# A minibinder for an NTF2-related export protein

The target, an NTF2-related export protein from Parachela: MADFRVQFEEIGGAFVQHFYNLFDNANAESRANNLIPLFLNEQCFQTYENSKASGVEAIRACLQKLSFQKIQRSITTVDCQPLSDGVLVGVMGMVKTDEDPVHSYSETFVLRATNNNFFITNHIFRMAIHNVG

The starting binder, 85 residues long: GRRSFSSSSRLFRSDRRDSEALLDRLLEEARKLYRKYPGRIDPSLFRRIMRRFRDLRKEGASPFELLIAKYQFRQEFEEELRRRR

Predicted complex (target, then binder):
């Protein structure tokens, strides 16, 4: 039997690397097309800053609106917790898009084990925008 | 601020090397499980699992994709063990 606690941490960590590889190394069109298969079709929700989307087509539209050309990322921590049918993943890090200032960010994923696979059902992205000027 | 942005913090995951190491471990795990239960696992199932891992190697599967395949393989093994005794 696989050790469930070891599995969810491995899956969560590898997922983060996989997601960011697809997110950071793509243009706007390829980004959405490459990421959408990770989401659970009609049963997924995304909050990306002030934009809220439900279902893969709304999420696709949200991802396609991201206007940056370059992104640089530094992951500070990845935390994983088991759910009865999935993994909760929390990411803290820093991100810089184009010539904008560096910002700390928090990103949360819920992966659900269904259809013999793992899919994102919940996704939250927030930049921590301090008064730095 | 306690932390500053480091220009050296790029995501350099050459998933190839990490994926190759993980794949080798998964192949060995599959062989060990197959040997552990003689007569309980259909040889055709074992061959399909080994072929699937080799195909994932050719496709350049990421560590995440390989871990999903591990999850699937272990579920197939457990089901087979229940079915054959």
């Amino acid at each position: 039997m696989a050790d469930f606690r070891v599995q969810f941490e491995e899956i969560g960590g590898a997922f983060v690397q996989h997601f960011y590889n697809l997110f950071d190394n793509a243009n706007a069109e390829s980004r959405a097309n490459n990421l959408i298969p990770l989401f659970l079709n009609e049963q997924c929700f995304q909050t990306y800053e002030n934009s809220k989307a439900s279902g893969v087509e709304a999420i696709r539209a949200c991802l396609q609106k991201l206007s940056f050309q370059k992104i640089q990322r530094s992951i500070t921590t990845v935390d994983c917790q088991p759910l009865s049918d999935g993994v909760l993943v929390g990411v803290m890090g820093m991100v810089k898009t184009d010539e904008d200032p560096v910002h700390s960010y928090s990103e949360t994923f819920v992966l659900r084990a269904t259809n013999n696979n793992f899919f994102i059902t919940n996704h939250i992205f927030r930049m921590a925008i301090h008064n730095v000027g | 601020g306690r932390r500053s942005f480091s220009s050296s913090s790029r995501l350099f995951r050459s998933d190839r090397r990490d994926s190759e190491a993980l794949l080798d471990r998964l192949l060995e795990e599959a062989r060990k499980l197959y040997r552990k239960y003689p007569g309980r696992i259909d040889p055709s199932l074992f061959r399909r699992i080994m072929r699937r891992f080799r195909d994932l190697r050719k496709e350049g599967a990421s560590p995440f994709e390989l871990l999903i395949a591990k999850y699937q393989f272990r579920q197939e093994f457990e089901e087979e063990l229940r079915r054959r005794r």

The site spans a target helix bearing E10, I11, A14, F15 and H18, and a neighbouring loop and strand bearing N116, N117 and F118. The binder lays its third helix across both, while its N-terminal loop reaches toward target Q72, M94 and V102. All structures and binding outcomes here are computed, not measured.

Each round changes the best design so far. Target residues are identified as such, and all others belong to the binder.

## The aromatic side chains of the third helix

The first round makes L11V and F64M. L11 only grazes target Y20, whereas F64 rests against target A14, F15 and H18. Together, the changes greatly decrease the binder's predicted affinity. No reliable pose emerges, so the new contacts are unknown. A flexible methionine may be a poor substitute for a broad, rigid ring, although L11V could contribute.

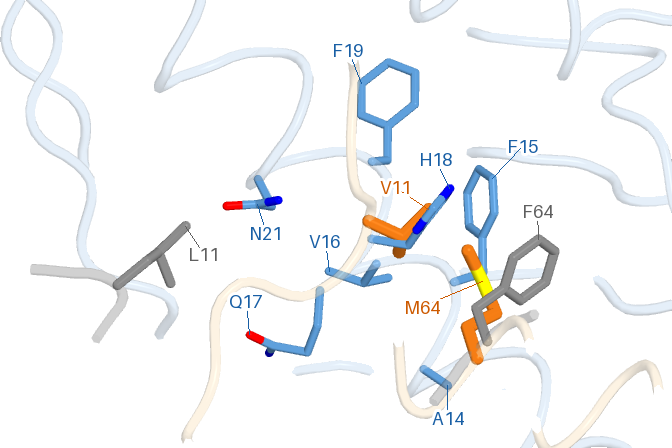
F64M and L11V are laid onto the earlier pose near target A14, F15 and H18, with old side chains gray, new ones orange and target residues blue. Only one of the repeated predictions is pictured each time, with dashes for its possible hydrogen bonds; only those that persist from model to model count as bonds in the text.

The next round pairs F64M with Y71V, replacing both the ring on the target helix and the tyrosine that lies against target N116 and F118. Under these changes, predicted affinity moves sharply downward. Again the binder cannot be placed with confidence. Lost aromatic packing is a likely cause, but the share of each position is unresolved.

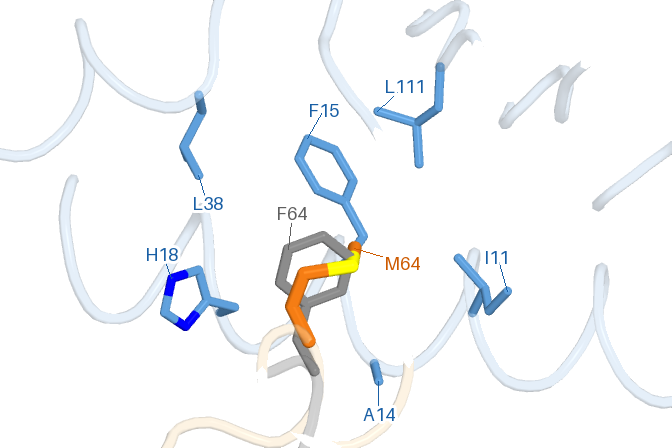
F64M is laid onto the earlier pose beside target I11, A14, F15 and H18.

## Along the target's helix and N-terminus

S4D and S62E introduce acids into loops. S4 has no lasting partner, and S62 hydrogen-bonds to target H18. Predicted affinity afterward stands about level with that of the starting design, which is retained. E62 touches and hydrogen-bonds to target H18 and N21, D4 stays free, and F5 gains target V95 and K96. Exposed polar groups already bond with water, which may be why the extra hydrogen bonding brings no clear benefit.

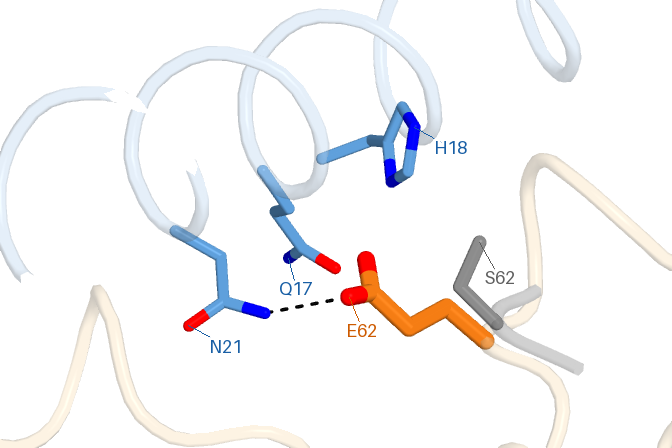
S62E is shown with target Q17, H18 and N21.

Consider R3T with R74P. R3 brushes target T76 and M94, and R74 brushes target M1 and A2. The pair badly hurts predicted binding and leaves no dependable pose. Such light contacts hardly explain the loss. Proline lacks the backbone NH needed for helical hydrogen bonding, so P74 plausibly distorts the third helix.

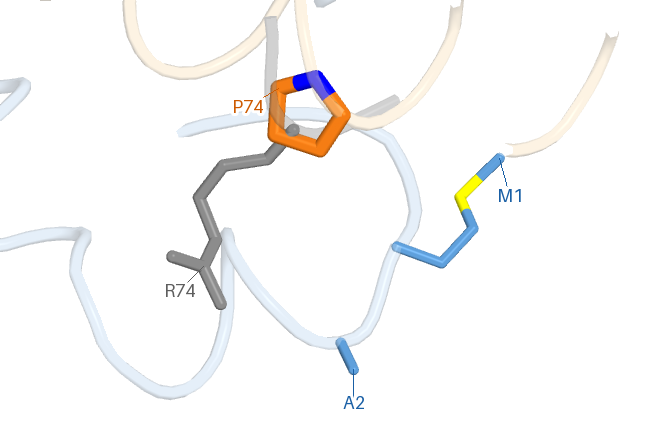
R74P is shown with target M1 and A2.

L67K and R74I replace a leucine seated on target E10 and I11 and the arginine near target M1 and A2. These changes strongly decrease computed affinity. K67 forms a salt bridge with target E10 and touches target A14 but leaves target I11, while I74 finds no steady partner. The ion pair may not repay the lost nonpolar packing, though R74I is not excluded as a cause.

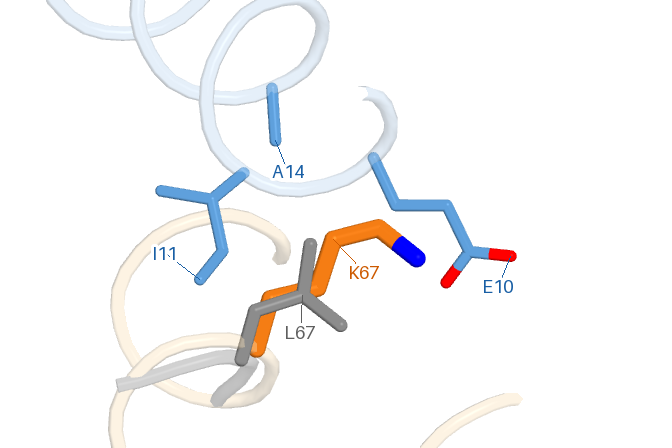
L67K is shown with target E10, I11 and A14.

L67I revisits that leucine, alongside Q72N. Q72 lies against target N116 and hydrogen-bonds to its backbone. Under this pair, modelled affinity moves downward. I67 touches target E10, I11 and A14, and N72 keeps the backbone bond, but the pose shifts. K70 gains a salt bridge to target E10, while S62 and E65 lose their contacts with target H18 and Y71 loses target N116. Accommodating a shorter amide or a differently branched side chain may pull the helix out of register.

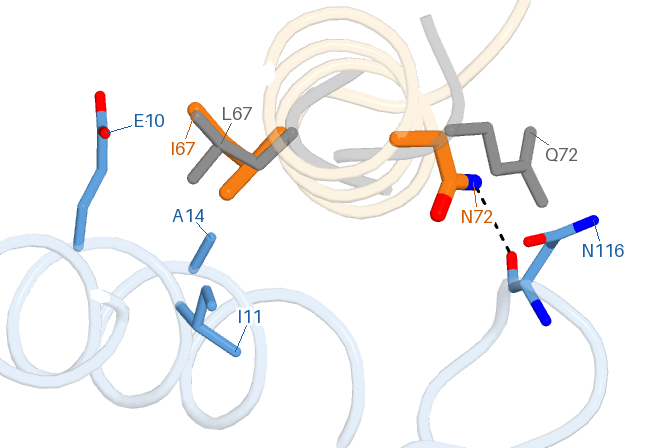
L67I and Q72N are shown with target E10, I11, A14 and N116.

## The binder's loops and the flanks of the site

F5M and L11A both fall in the N-terminal loop, where F5 sits against target Q72, M94 and V102, and L11 skims target Y20. Expected affinity stands roughly level with that of the best design so far. The pose shifts, and neither new residue holds a steady contact, suggesting that the F5 ring contributes less than its packing implies.

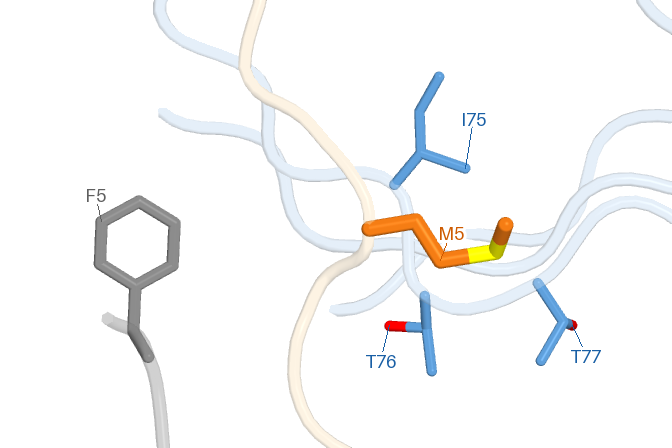
F5M is shown near target I75, T76 and T77, with the old binder laid onto the new pose.

Take next S62Y and R74V, which replace the serine bonded to target H18 and the arginine grazing target M1 and A2. They leave predicted binding essentially unchanged. Y62 trades the hydrogen bond for packing against target H18, and V74 meets target F4 and R5. L33 and Y37 also reach target M1, and L67 reaches target V6. The gains may offset the lost bond, or simply be worth little.

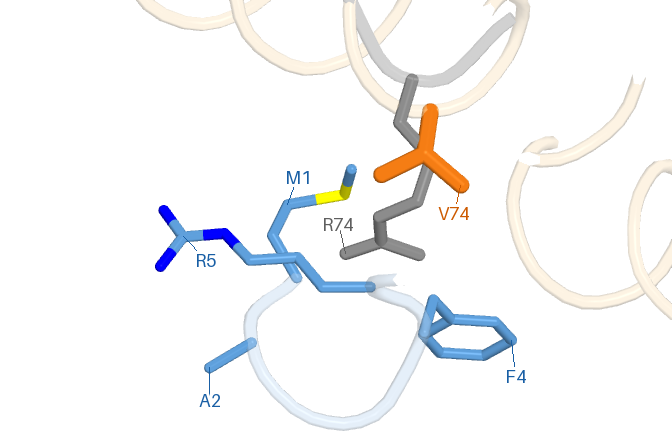
R74V is shown with target M1, A2, F4 and R5.

S9D alters a serine with no stable contact, and Y71D alters the ring against target N116 and F118. The two changes greatly decrease predicted affinity, and no trustworthy pose results. A short, charged side chain probably suits target F118 poorly. Both designs lacking a ring at position 71 fare badly, although each carries a second change.

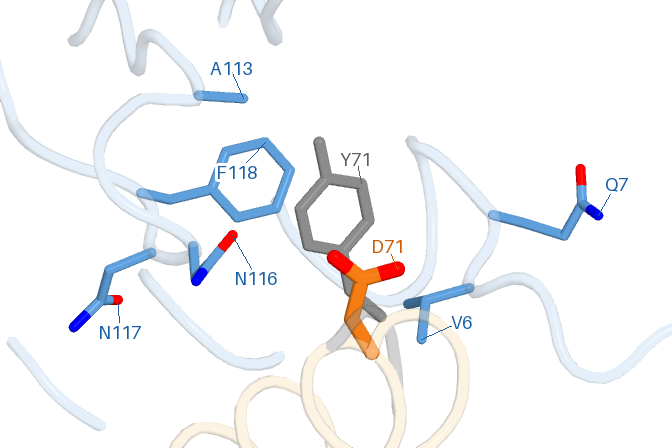
Y71D is shown with target A113, N116, N117 and F118.

S8P and S62D are made next, still on the starting design. S8 has no regular partner, while S62 bonds to target H18. Under these changes, predicted affinity moves upward, and both are carried forward. P8 settles against target D24, and D62 adds packing to the hydrogen bond with target H18. Proline may stiffen the loop, and aspartate may suit both the histidine and the nearby start of the third helix. Either could account for the gain.

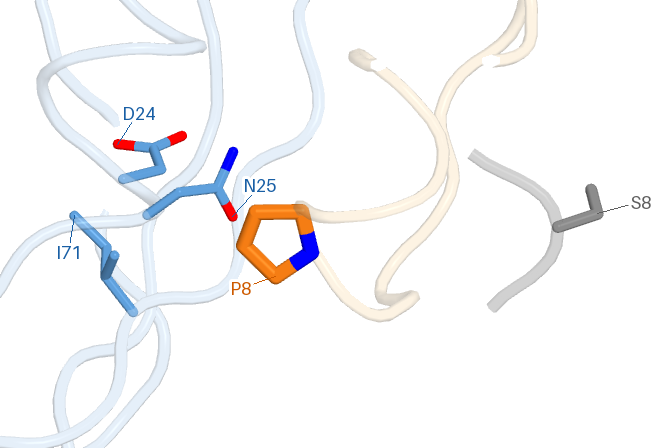
S8P is shown near target D24, N25 and I71, with the old binder laid onto the new pose.

## Around target N116 and F118

In the updated design, L11 lightly touches target Q17, and Q75 lightly touches target N116. After L11R and Q75S, computed affinity stands below that of the best design so far. R11 has no steady contact, S75 still grazes target N116, and I68 meets target N117 in a shifted pose. These contacts do not explain the decline.

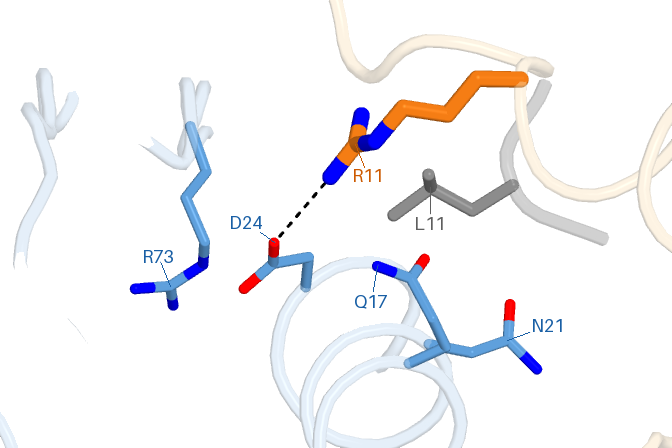
L11R is shown with target Q17, N21, D24 and R73.

Now consider D15L and Y71F. D15 makes no lasting contact, and Y71 rests on target N116 and F118. The pair hurts predicted binding. The pose shifts, L15 and L11 lie against target Q17, and F71 leaves target N116 to sit among target M1, Q7, I11 and F118. The tyrosine hydroxyl may favor a better placement of the ring, but its effect is not isolated.

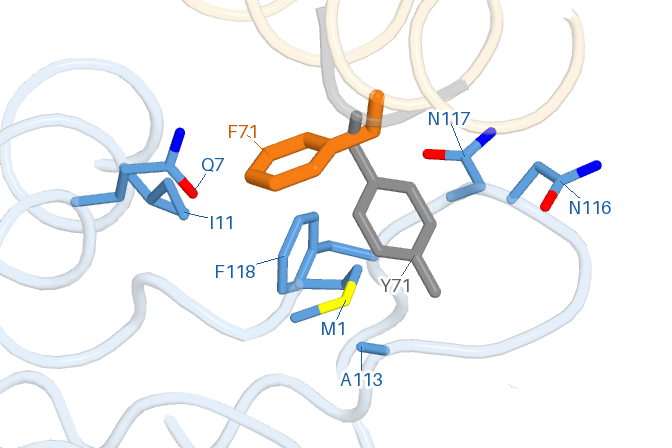
Y71F is shown with target M1, Q7, I11, N116 and F118.

Q72R and Q75S replace the glutamines beside target N116, the first bonded to its backbone and the second just within reach. The changes decrease modelled affinity. R72 still touches target N116 but loses the hydrogen bond, and S75 remains marginal. The binder shifts, gaining contacts with target Q7, N117 and F118. Glutamine may fit here better than either the longer arginine or the shorter asparagine, though Q75S may also matter.

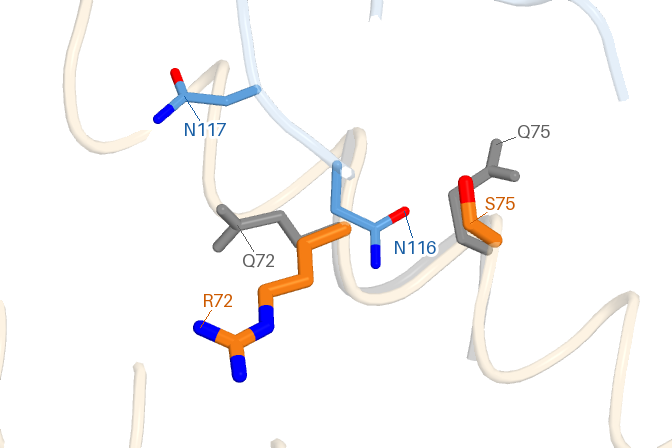
Q72R and Q75S are shown with target N116 and N117.

S6I then accompanies Q75S. The old residues only skim target Q72 and N116, respectively. Under this pair, expected affinity moves downward. I6 grazes target R73, S75 grazes target N116, and I68 gains target N117. Every design containing Q75S ranks lower, hinting at a role that its contacts do not reveal, perhaps because glutamine favors a helix more than serine does.

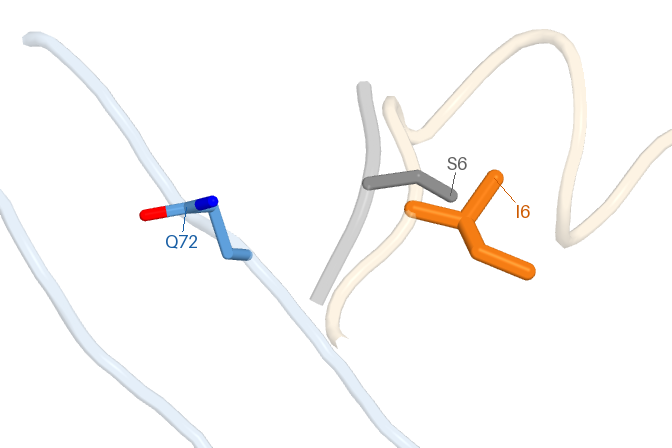
S6I is shown with target Q72.

L11R is next combined with I68V. L11 brushes target Q17, and I68 presses against target F118. Predicted affinity stands above that of the best design so far, and both changes are kept. R11 only grazes target R73 and S74, and V68 only grazes target I11, N117 and F118. R74, however, now bonds to the backbone of target M1 and lies against target R5. The smaller valine may let the helix settle more favorably, although neither change is tested alone.

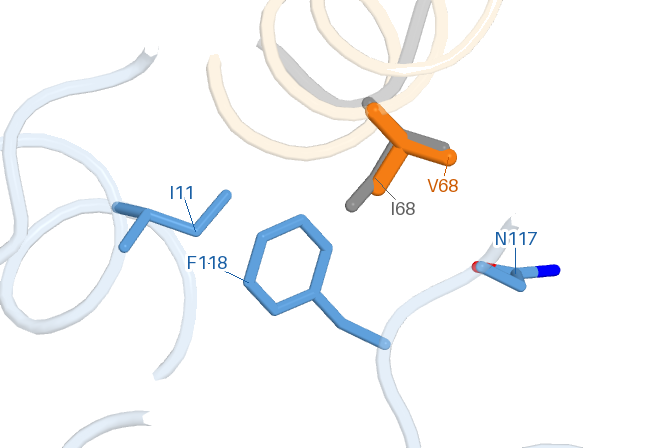
I68V is shown with target I11, N117 and F118.

Turn to Y71F with Q72R. In the new design, Y71 contacts target A113, N116, N117 and F118, and Q72 bonds to the backbone of target N116. The changes hurt computed binding. Those local contacts survive, and new ones form with target M1 and A2. Yet the pose shifts, E29 and L33 lose target F4, and K36 loses its salt bridge to target D3. The cost may lie in these more distant losses.

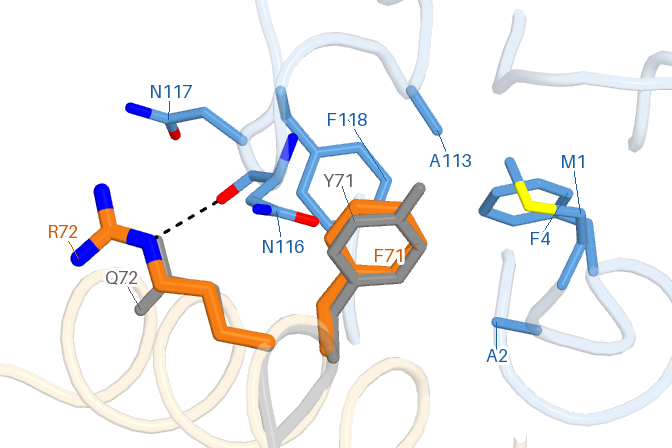
Y71F and Q72R are shown with target A2, F4, A113, N116 and F118.

S6I and Y71F replace a serine now without a steady partner and the same well-packed tyrosine. These changes decrease the binder's predicted affinity. I6 skims target R73, and F71 keeps target A113, N116 and F118 but loses target N117. The same contacts with target D3 and F4 disappear. All the Y71F designs decline, which suggests that the hydroxyl matters, although no hydrogen bond from it to the target is evident.

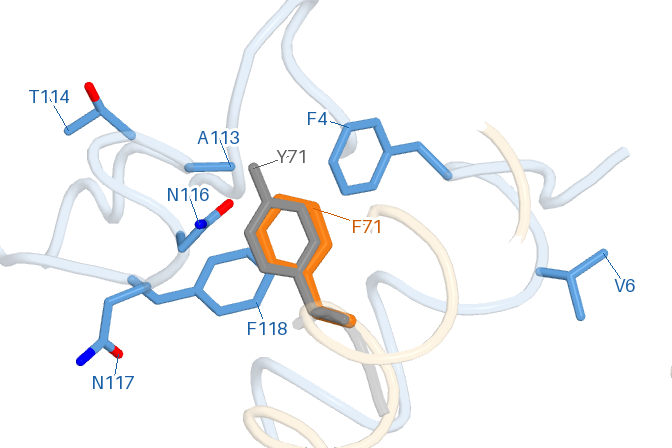
Y71F is shown with target F4, A113, N116, N117 and F118.

## The binder's N-terminal loop

S4E and D15L replace residues that have no persistent target contact. Under these changes, predicted affinity scarcely moves, and neither is kept. E4 brushes target R73 and S74, and L15 lies against target Q17 and N21. S6 gains a backbone hydrogen bond with target R73, P8 meets target N25, and R11 forms a salt bridge with target D24. The cost of ordering a flexible loop may cancel these gains.

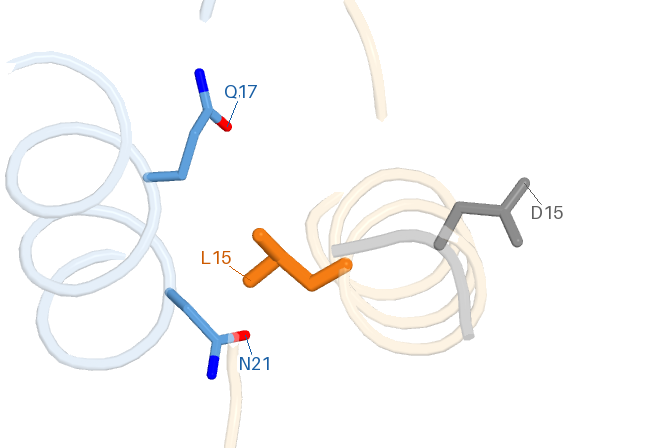
D15L is shown with target Q17 and N21.

## What the target asks of a binder

The best design overall carries S8P, L11R, S62D and I68V. It has a confidently modelled interface and is predicted to bind better than the starting design.

Its sequence: GRRSFSSPSRRFRSDRRDSEALLDRLLEEARKLYRKYPGRIDPSLFRRIMRRFRDLRKEGADPFELLVAKYQFRQEFEEELRRRR

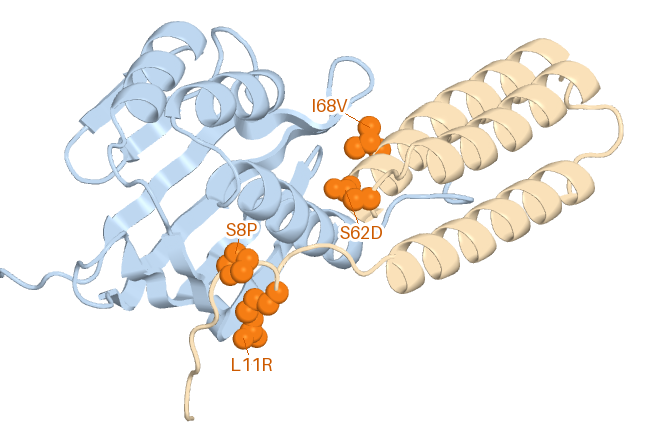
The final complex is shown with the target pale blue, the binder pale orange and the side chains that differ from the start as orange spheres.

Because the changes come in pairs, preferences at single positions remain inferences. The predictions favor an unbroken third helix with phenylalanine at 64 against target I11, A14, F15 and H18, leucine at 67 against target E10 and I11, and tyrosine at 71 against target A113 and N116 to F118. They favor glutamine at 72, bonded to the backbone of target N116, and probably glutamine at 75.

Around this core, they favor aspartate at 62 beside target H18 together with proline at 8, and the smaller valine at 68 together with arginine at 11. Contacts with the target's N-terminus also appear worth preserving, including E29 and L33 on target F4, K36 on target D3, and R74 on target M1 and R5.

The predictions disfavor designs that remove the ring at 64 or 71, put a charge at 67 or 71, or place proline within the third helix. Extra contacts at the edges of the site do not by themselves improve predicted binding.